Designing a minibinder against Immunity protein 50

The binder covers a surface made mostly of loops, where aromatic rings lie among charged side chains and stretches of accessible backbone. This surface belongs to Immunity protein 50 from Pseudonocardiaceae, and the 93-residue binder meets it with its second and third helices.

Target sequence: MKYVLFPYDYRPYEEHLPEFVDRLPEGARRFATDPDHYDFSAARCVKDLLVDRINYFDDYQTVDVEIGFRFEPRPGPYPPALVIRYTDARTFSIDVGERQPAGVRLGDLALDEILPHEHGISHELAFHAGTILVTAKDLSATWDDSVF

Starting binder: GLSKEDKEKIEKLKKQVEKLKEDVKEYFEENKDVEDLDEEQLERLRKQAIRLRLEVRRSAMSDEEKKELIKKLNDVEIDIIERQEELFEYKNQ

Predicted complex (target, then binder):
């Protein structure tokens, strides 16, 4: 991450955001500038989200990647609290660190960082036990408050 | 205005936050050497902080009260994370 500091200091990112916000595409800009995004008291804050699912969509022209998140670890097919769809994804990586219980577990989301990048954006998501990095043309974030 | 049920839930949450702080402090006092730390216990305490943080975010507290309690929970979690990092380094030296 360029500005966000471990474990969850988002303030350098918010301070620098005005310098590059106009270079963000619309979906990423809306998500990055949402006043709730880093507000730890807000219901729509990204902190503590758990990855529920990852979907890969190849329509022969572009690849989209979709990540579903939820706040509570419970079994069953429940709708996610947040879905982020990355359009025309160029890179996608998951790195699970050496703190590996049985299975590949990321843990809870600490913070994320959205930056302008070649061909659109980069989005780095830092979890307790790993990292997701996506580069894409844009993203669209959709919350569902009914499942919080 | 806040219902009686909301006020009782808020007070219960405040007490749970203070109890977690005390439990974590006691655990660290009883396990001063890094080799005595239990990774599963550290993770259980950290997950309790997360669960309480989520309950505070959903509660009927004022934004000011939420921020105050969440700061306490963040500080507790940071202390736990620091111990988790120390234990990881100890086991991998």
């Amino acid at each position: 991450m360029k500005y966000v500091l471990f474990p969850y200091d988002y303030r350098p990112y918010e301070e620098h955001l005005p310098e590059f916000v106009d270079r963000l595409p619309e979906g990423a800009r809306r998500f990055a500038t949402d006043p709730d995004h880093y507000d730890f008291s807000a219901a729509r804050c990204v902190k503590d989200l758990l990855v529920d699912r990852i979907n890969y969509f190849d329509d022969y022209q572009t690849v989209d990647v979709e990540i579903g998140f939820r706040f509570e670890p419970r079994p069953g097919p429940y709708p996610p609290a947040l879905v982020i769809r990355y359009t025309d994804a160029r890179t996608f990586s998951i790195d699970v660190g050496e703190r590996q219980p049985a299975g590949v577990r990321l843990g809870d989301l600490a913070l994320d960082e959205i930056l302008p990048h070649e061909h659109g954006i980069s989005h780095e998501l830092a979890f307790h036990a790993g990292t997701i990095l996506v580069t894409a043309k844009d993203l669209s974030a959709t919350w569902d408050d009914s499942v919080f | 205005g806040l219902s009686k049920e909301d006020k009782e839930k808020i007070e219960k949450l405040k007490k749970q936050v203070e109890k977690l702080k005390e439990d974590v402090k006691e655990y660290f006092e009883e396990n001063k050497d890094v080799e005595d730390l239990d990774e599963e216990q550290l993770e259980r305490l950290r997950k309790q902080a997360i669960r309480l943080r989520l309950e505070v975010r959903r509660s009927a507290m004022s934004d000011e009260e939420k921020k105050e309690l969440i700061k306490k929970l963040n500080d507790v979690e940071i202390d736990i994370i620091e111990r988790q990092e120390e234990l990881f380094e100890y086991k991998n030296q």

All structures and changes in binding here come from computation, not measurement. Each candidate is compared with the template, the best design up to that point, and every edit is to the binder.

Would I50V/E82I be predicted to lose grip on the target? In helix 2, I50 rests against target D48 and D108, while E82 in helix 3 has no lasting partner. No, the predicted grip tightens, and this candidate becomes the template. V50 keeps both neighbours, and binder L54 now reaches D48 too. The smaller side chain may let the helix settle closer, though I82 could contribute without touching the target.

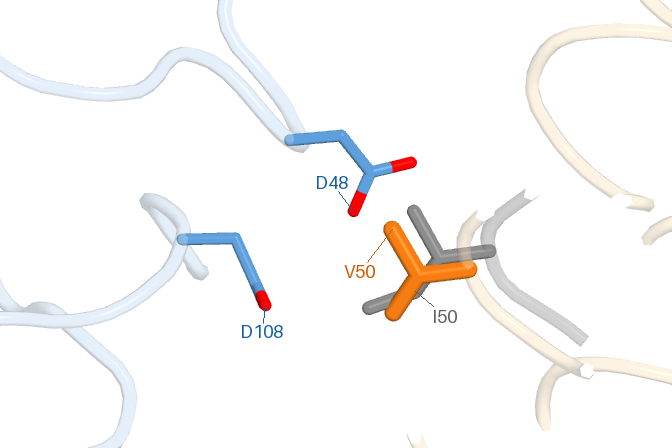
I50V beside target D48 and D108, with the old side chain gray, the new one orange and target residues blue. Dashes in these pictures mark polar contacts in a single prediction; the text counts only contacts that most of the models share.

With K12R/I70V, would the modelled complex be more or less stable? K12 in helix 1 is off the interface, and I70 in helix 3 leans on target F40 and S41. About equally stable, so the template stays. R12 finds no partner, and V70 keeps the same neighbours, suggesting that the lost methyl group matters little.

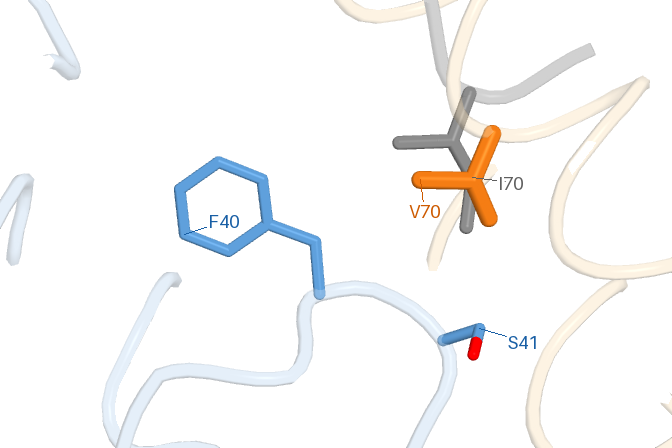
I70V beside target F40 and S41.

Is V50K/D63E predicted to be a better, worse or equivalent binder? V50 sits against target D48 and D108, and D63 makes no regular contact. A worse binder. K50 hydrogen-bonds to the D48 backbone but forms no salt bridge, and E63 grazes target S41. Binder L54 and R57 both lose contacts, so the long lysine may disturb its neighbours despite its apparently suitable charge.

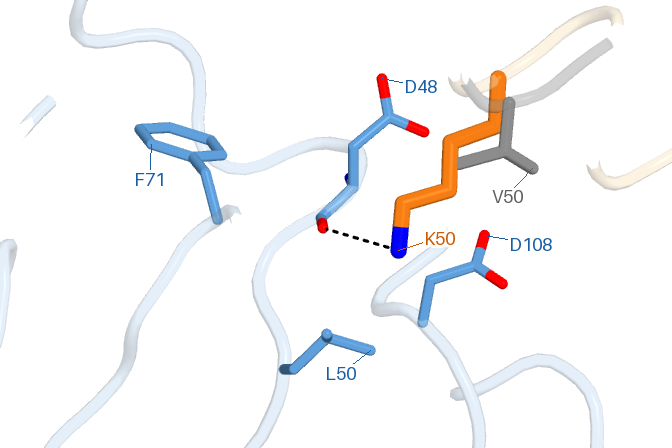
V50K among target D48, L50, F71 and D108.

Does R53K/E85F improve predicted binding? R53 in helix 2 lies along target K47 and forms a salt bridge with D48, while E85 in helix 3 brushes target R99. No, it makes it much worse. K53 keeps the bridge but no longer rests on K47, F85 meets target F6, and the binder shifts. Arginine's broad tip may help set the pose, or phenylalanine may be too bulky at 85.

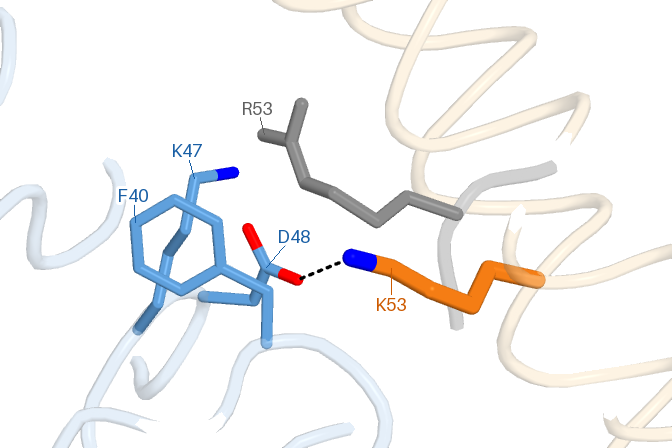
R53K near target F40, K47 and D48.

Does L54Q/I70T confer improved recognition in the model? L54 touches target D48 and F71, and I70 touches target F40 and S41. No, recognition is essentially unaffected, and neither edit is kept. Q54 gives up D48 but hydrogen-bonds to the F71 backbone, while T70 keeps its neighbours. Both sites seem to tolerate modest polar side chains.

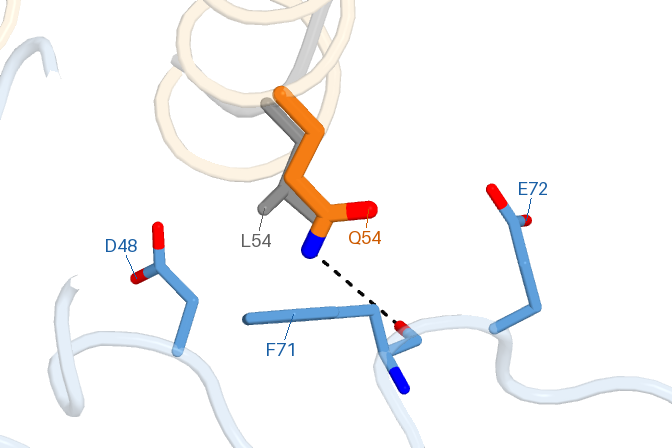
L54Q near target D48, F71 and E72.

Would L54I/R58K/I70V/I81V loosen the predicted grip? L54 and I70 sit as before, R58 rests on and pairs with target E72, and I81 skims target F6, Y8 and H128. No, the predicted grip tightens, giving a new template. I54 and V70 keep their neighbours, K58 keeps the salt bridge, and V81 settles against F6. Compact branched side chains may fit more snugly, but no single edit can take the credit.

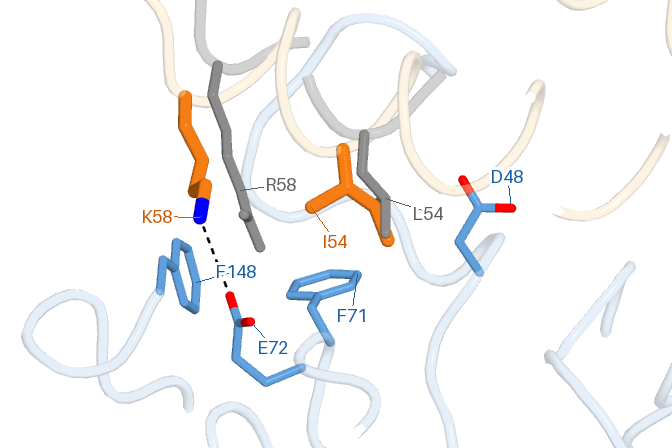
R58K and L54I with target D48, F71, E72 and F148.

Would E39Q/R46K make the modelled complex more or less stable? E39 touches target Q100, while R46 in helix 2 forms a salt bridge with target D108 and both lies against and hydrogen-bonds to H128. Less stable. Q39 only grazes Q100 and P101, and K46 keeps the bridge but loses the hydrogen bond. Arginine's branched tip probably serves both partners better than a single amino group can.

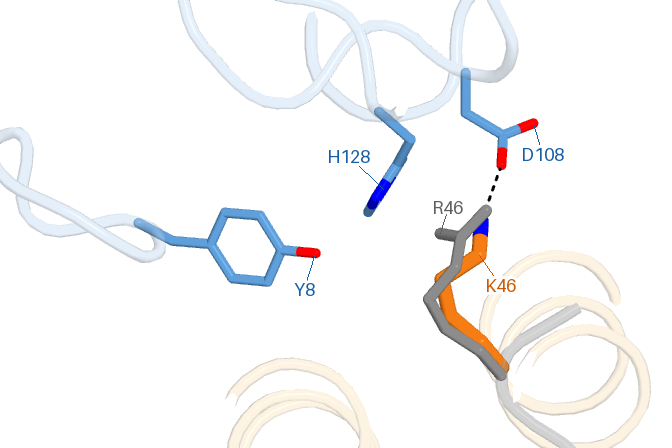
R46K near target Y8, D108 and H128.

How does R57L/K67N/N74K/E77W fare in prediction: better, worse or equivalent? R57 hydrogen-bonds to the target backbone at F40, A42 and K47 and pairs with D48. K67 brushes target S41, N74 touches F40, and E77 hydrogen-bonds to Y8 and pairs with K47. Far worse. The model finds no dependable placement, so new contacts cannot be read. Leucine cannot supply R57's hydrogen bonds, a plausible cause among several.

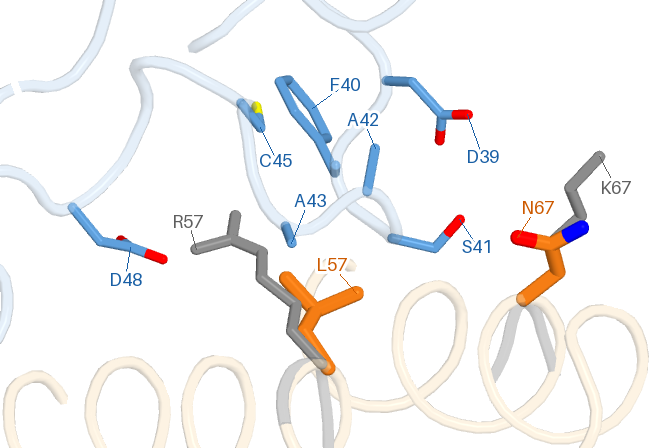
R57L and K67N overlaid on the template's pose, near target D39 to A43, C45 and D48.

Is N74T/E77D expected to improve binding? In helix 3, N74 touches target F40, and E77 engages Y8 and K47 but also lies near the like charges of D48 and D108. Yes, and this candidate becomes the template. T74 stays against F40. The shorter D77 keeps its hold on Y8 while withdrawing from both acids and from K47. Reduced repulsion may outweigh the lost salt bridge, although threonine may also help.

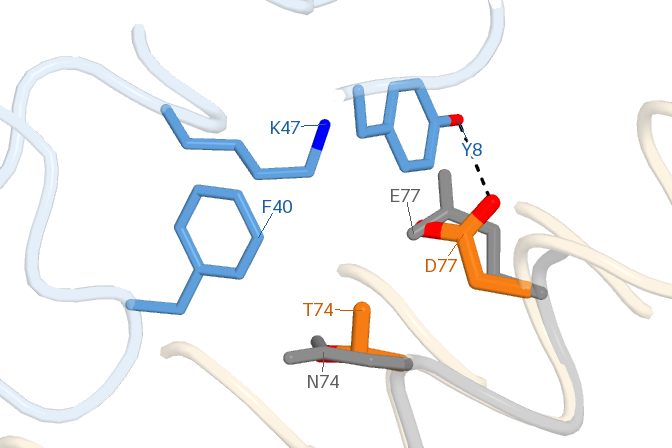
E77D and N74T with target Y8, F40 and K47.

Does E39Q/E43Q/R53Q/R57Q improve predicted recognition? In this template E39 has no regular partner, E43 hydrogen-bonds to target H128, and both arginines pair with target D48, with R57 also holding the neighbouring loop. No, predicted recognition worsens sharply, and no reliable pose emerges. Glutamine can donate hydrogen bonds but is shorter than arginine and uncharged, so losing the salt bridges to D48 is a likely cause.

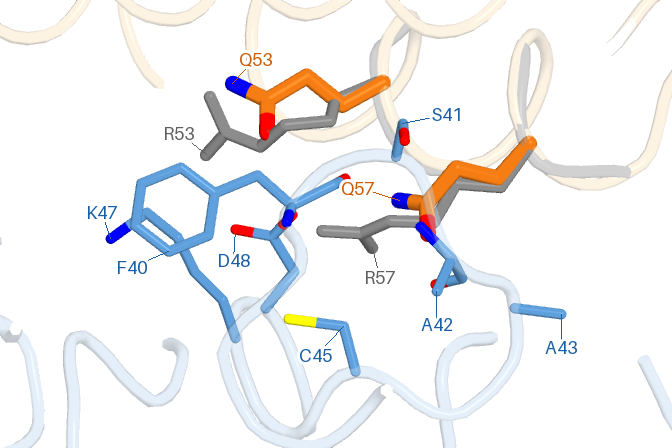
R57Q and R53Q overlaid on the template's pose, near target F40 to A43, C45, K47 and D48.

If R53Y/E85I were made, would the modelled grip loosen? R53 lies along target K47 and pairs with D48, and E85 now touches target F6 and pairs with R99. Yes, it loosens greatly. Y53 rests among F40, K47 and D48 and hydrogen-bonds to the F40 backbone, while I85 keeps F6. Both salt bridges disappear, and nonpolar contact apparently fails to compensate. As with R53K/E85F, either position could be responsible.

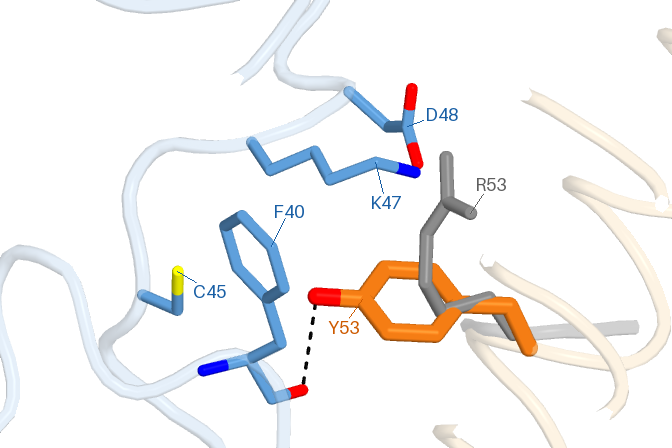
R53Y among target F40, C45, K47 and D48.

Is the complex predicted to be more or less stable with K58R/K67I? K58 pairs with target E72 and touches F148, while K67 brushes target S41. About equally stable, leaving the template unchanged. R58 keeps both partners, and I67 remains marginal. Either long, positive side chain appears to serve at 58.

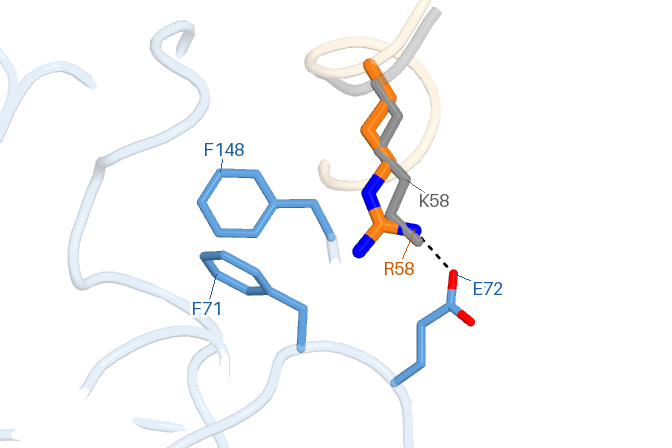
K58R near target F71, E72 and F148.

Is L45R/R51A a better, worse or equivalent binder in the model? L45 has no lasting contact, while R51 in helix 2 hydrogen-bonds to the target's F71 backbone and rests on P73. Equivalent, and the edits are not kept. Neither new residue engages the target, so R51's contacts seem dispensable, perhaps because a flexible, exposed arginine gains little by being pinned down.

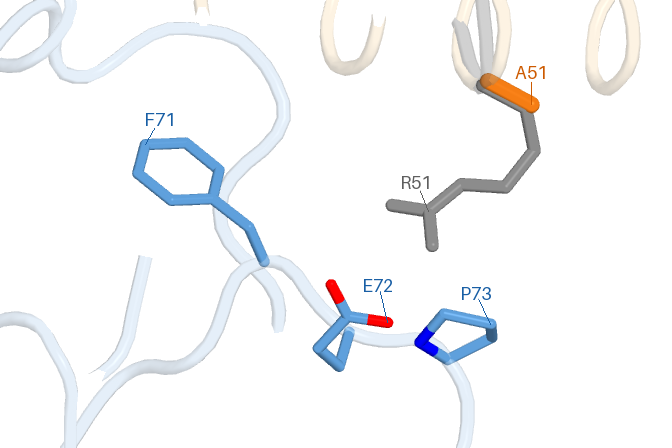
R51A near target F71, E72 and P73.

Does R57Y/K66F/D77L/I82F improve computed binding? R57 holds target D48 and the adjacent loop, K66 grazes target S41, D77 hydrogen-bonds to target Y8, and I82 has no partner. No, it makes it far worse, and the binder's placement becomes uncertain. Losing the polar contacts at 57 and 77 may explain this, though the added bulk could matter too.

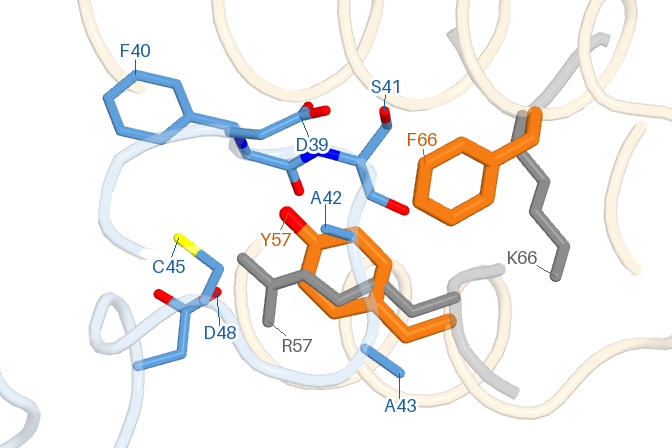
R57Y and K66F overlaid on the template's pose, near target D39 to A43, C45 and D48.

Does R57Y/T74W confer better predicted recognition? R57 bonds to the target's loop backbone and D48, and T74 touches target F40. No, predicted recognition is much poorer. Y57 lies against target A42, A43 and F148 without the hydrogen bonds or salt bridge, and W74 touches Y8 and F40. The rings find surfaces to rest on but apparently cannot replace arginine's polar network.

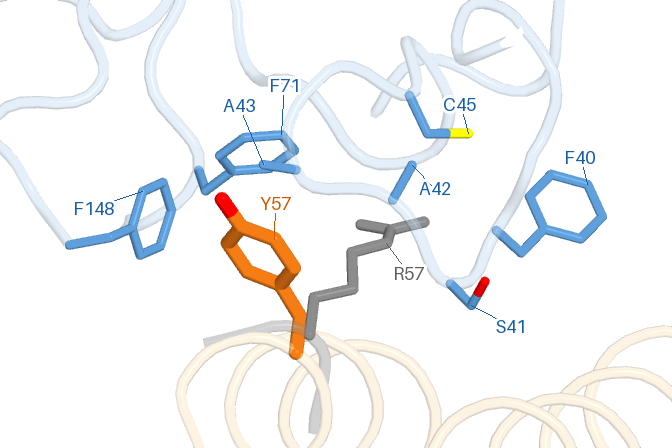
R57Y near target F40 to A43, C45, F71 and F148.

Would R46K/R57I/T74F/F88Y be expected to lose grip? R46 engages target D108 and H128, R57 holds D48 and the loop, T74 touches F40, and F88 rests on target R99. Yes, the expected grip loosens. K46 loses H128, I57 makes only close-packing contacts, F74 adds Y8, and Y88 keeps R99. Binder R53 takes up backbone hydrogen bonds to F40 and K47. It also does so in R57Y/T74W, so that alone does not explain the milder loss here.

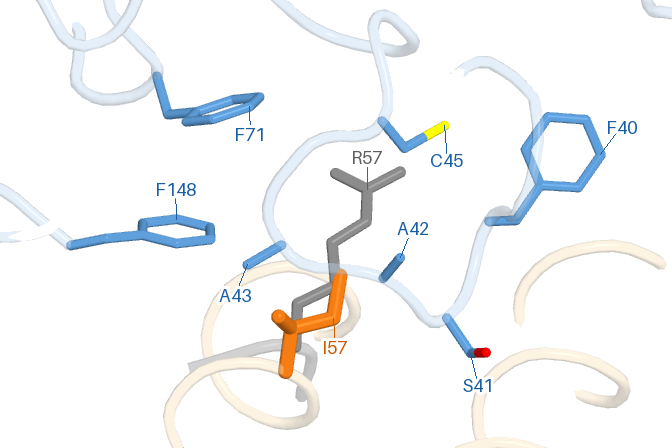
R57I near target F40 to A43, C45, F71 and F148.

With E43I/R46E/R51K/I78F, is the modelled complex more or less stable? E43 and R46 hydrogen-bond to target H128, R46 also pairs with D108, R51 touches target F71 and P73, and I78 rests on target P7 and Y8. Much less stable. I43 meets target P101, K51 loses contact, and F78 keeps its neighbours. E46 puts a negative charge beside D108, and this switch from attraction to repulsion is the likeliest cause.

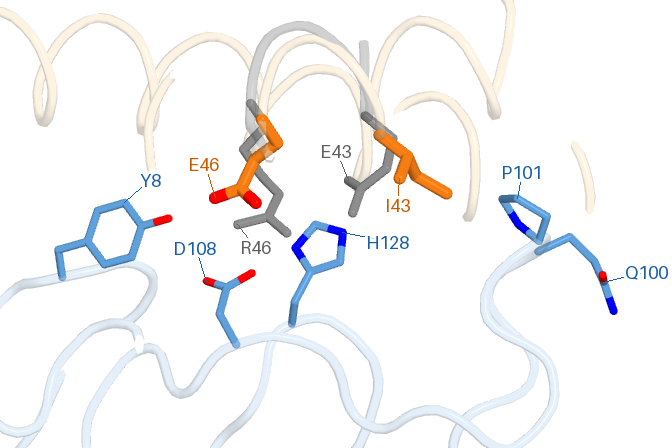
R46E and E43I near target Y8, Q100, P101, D108 and H128.

Is V70Y/F88D predicted to bind better, worse or equally well? V70 sits against target F40 and S41, and F88 against target R99. Far worse. Y70 keeps the same neighbours, but binder R57 loses its hydrogen bond to F40, and D88 scarcely reaches R99 despite its opposite charge. Crowding at 70, loss of the ring at 88, or both may be responsible.

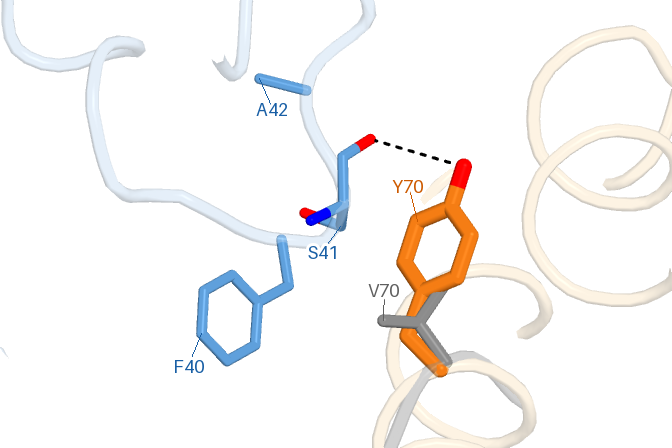
V70Y beside target F40, S41 and A42.

The best design overall is the template carrying I50V/L54I/R58K/I70V/N74T/E77D/I81V/E82I. It has a confidently modelled interface and is predicted to bind far better than the start.

Final binder: GLSKEDKEKIEKLKKQVEKLKEDVKEYFEENKDVEDLDEEQLERLRKQAVRLRIEVRKSAMSDEEKKELVKKLTDVDIDIVIRQEELFEYKNQ

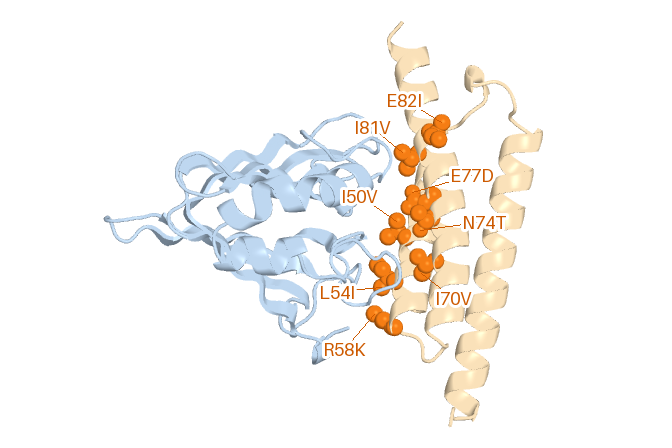
The final complex, with the target pale blue, the binder pale orange and side chains that differ from the start as orange spheres.

Against this target, the predictions favor positive charges along helix 2: R57 for the loop backbone and target D48, R53 for D48, R46 for target D108 and H128, and lysine or arginine at 58 for target E72. Every candidate replacing R46, R53 or R57 fares worse in prediction, though always alongside other edits. Binder positions 51 and 67 appear forgiving.

Around those charges, the predictions favor compact side chains: V50 and I54 beside target D48, V70 and T74 against F40, I78 against P7 and Y8, and V81 against F6. They also favor a short acid at 77 for target Y8, and keeping E85 and an aromatic ring at 88 beside target R99. They weigh against lysine at 50, an acid at 46, and large rings at 70 or 74, and against trading the key arginines' polar contacts for hydrophobic bulk.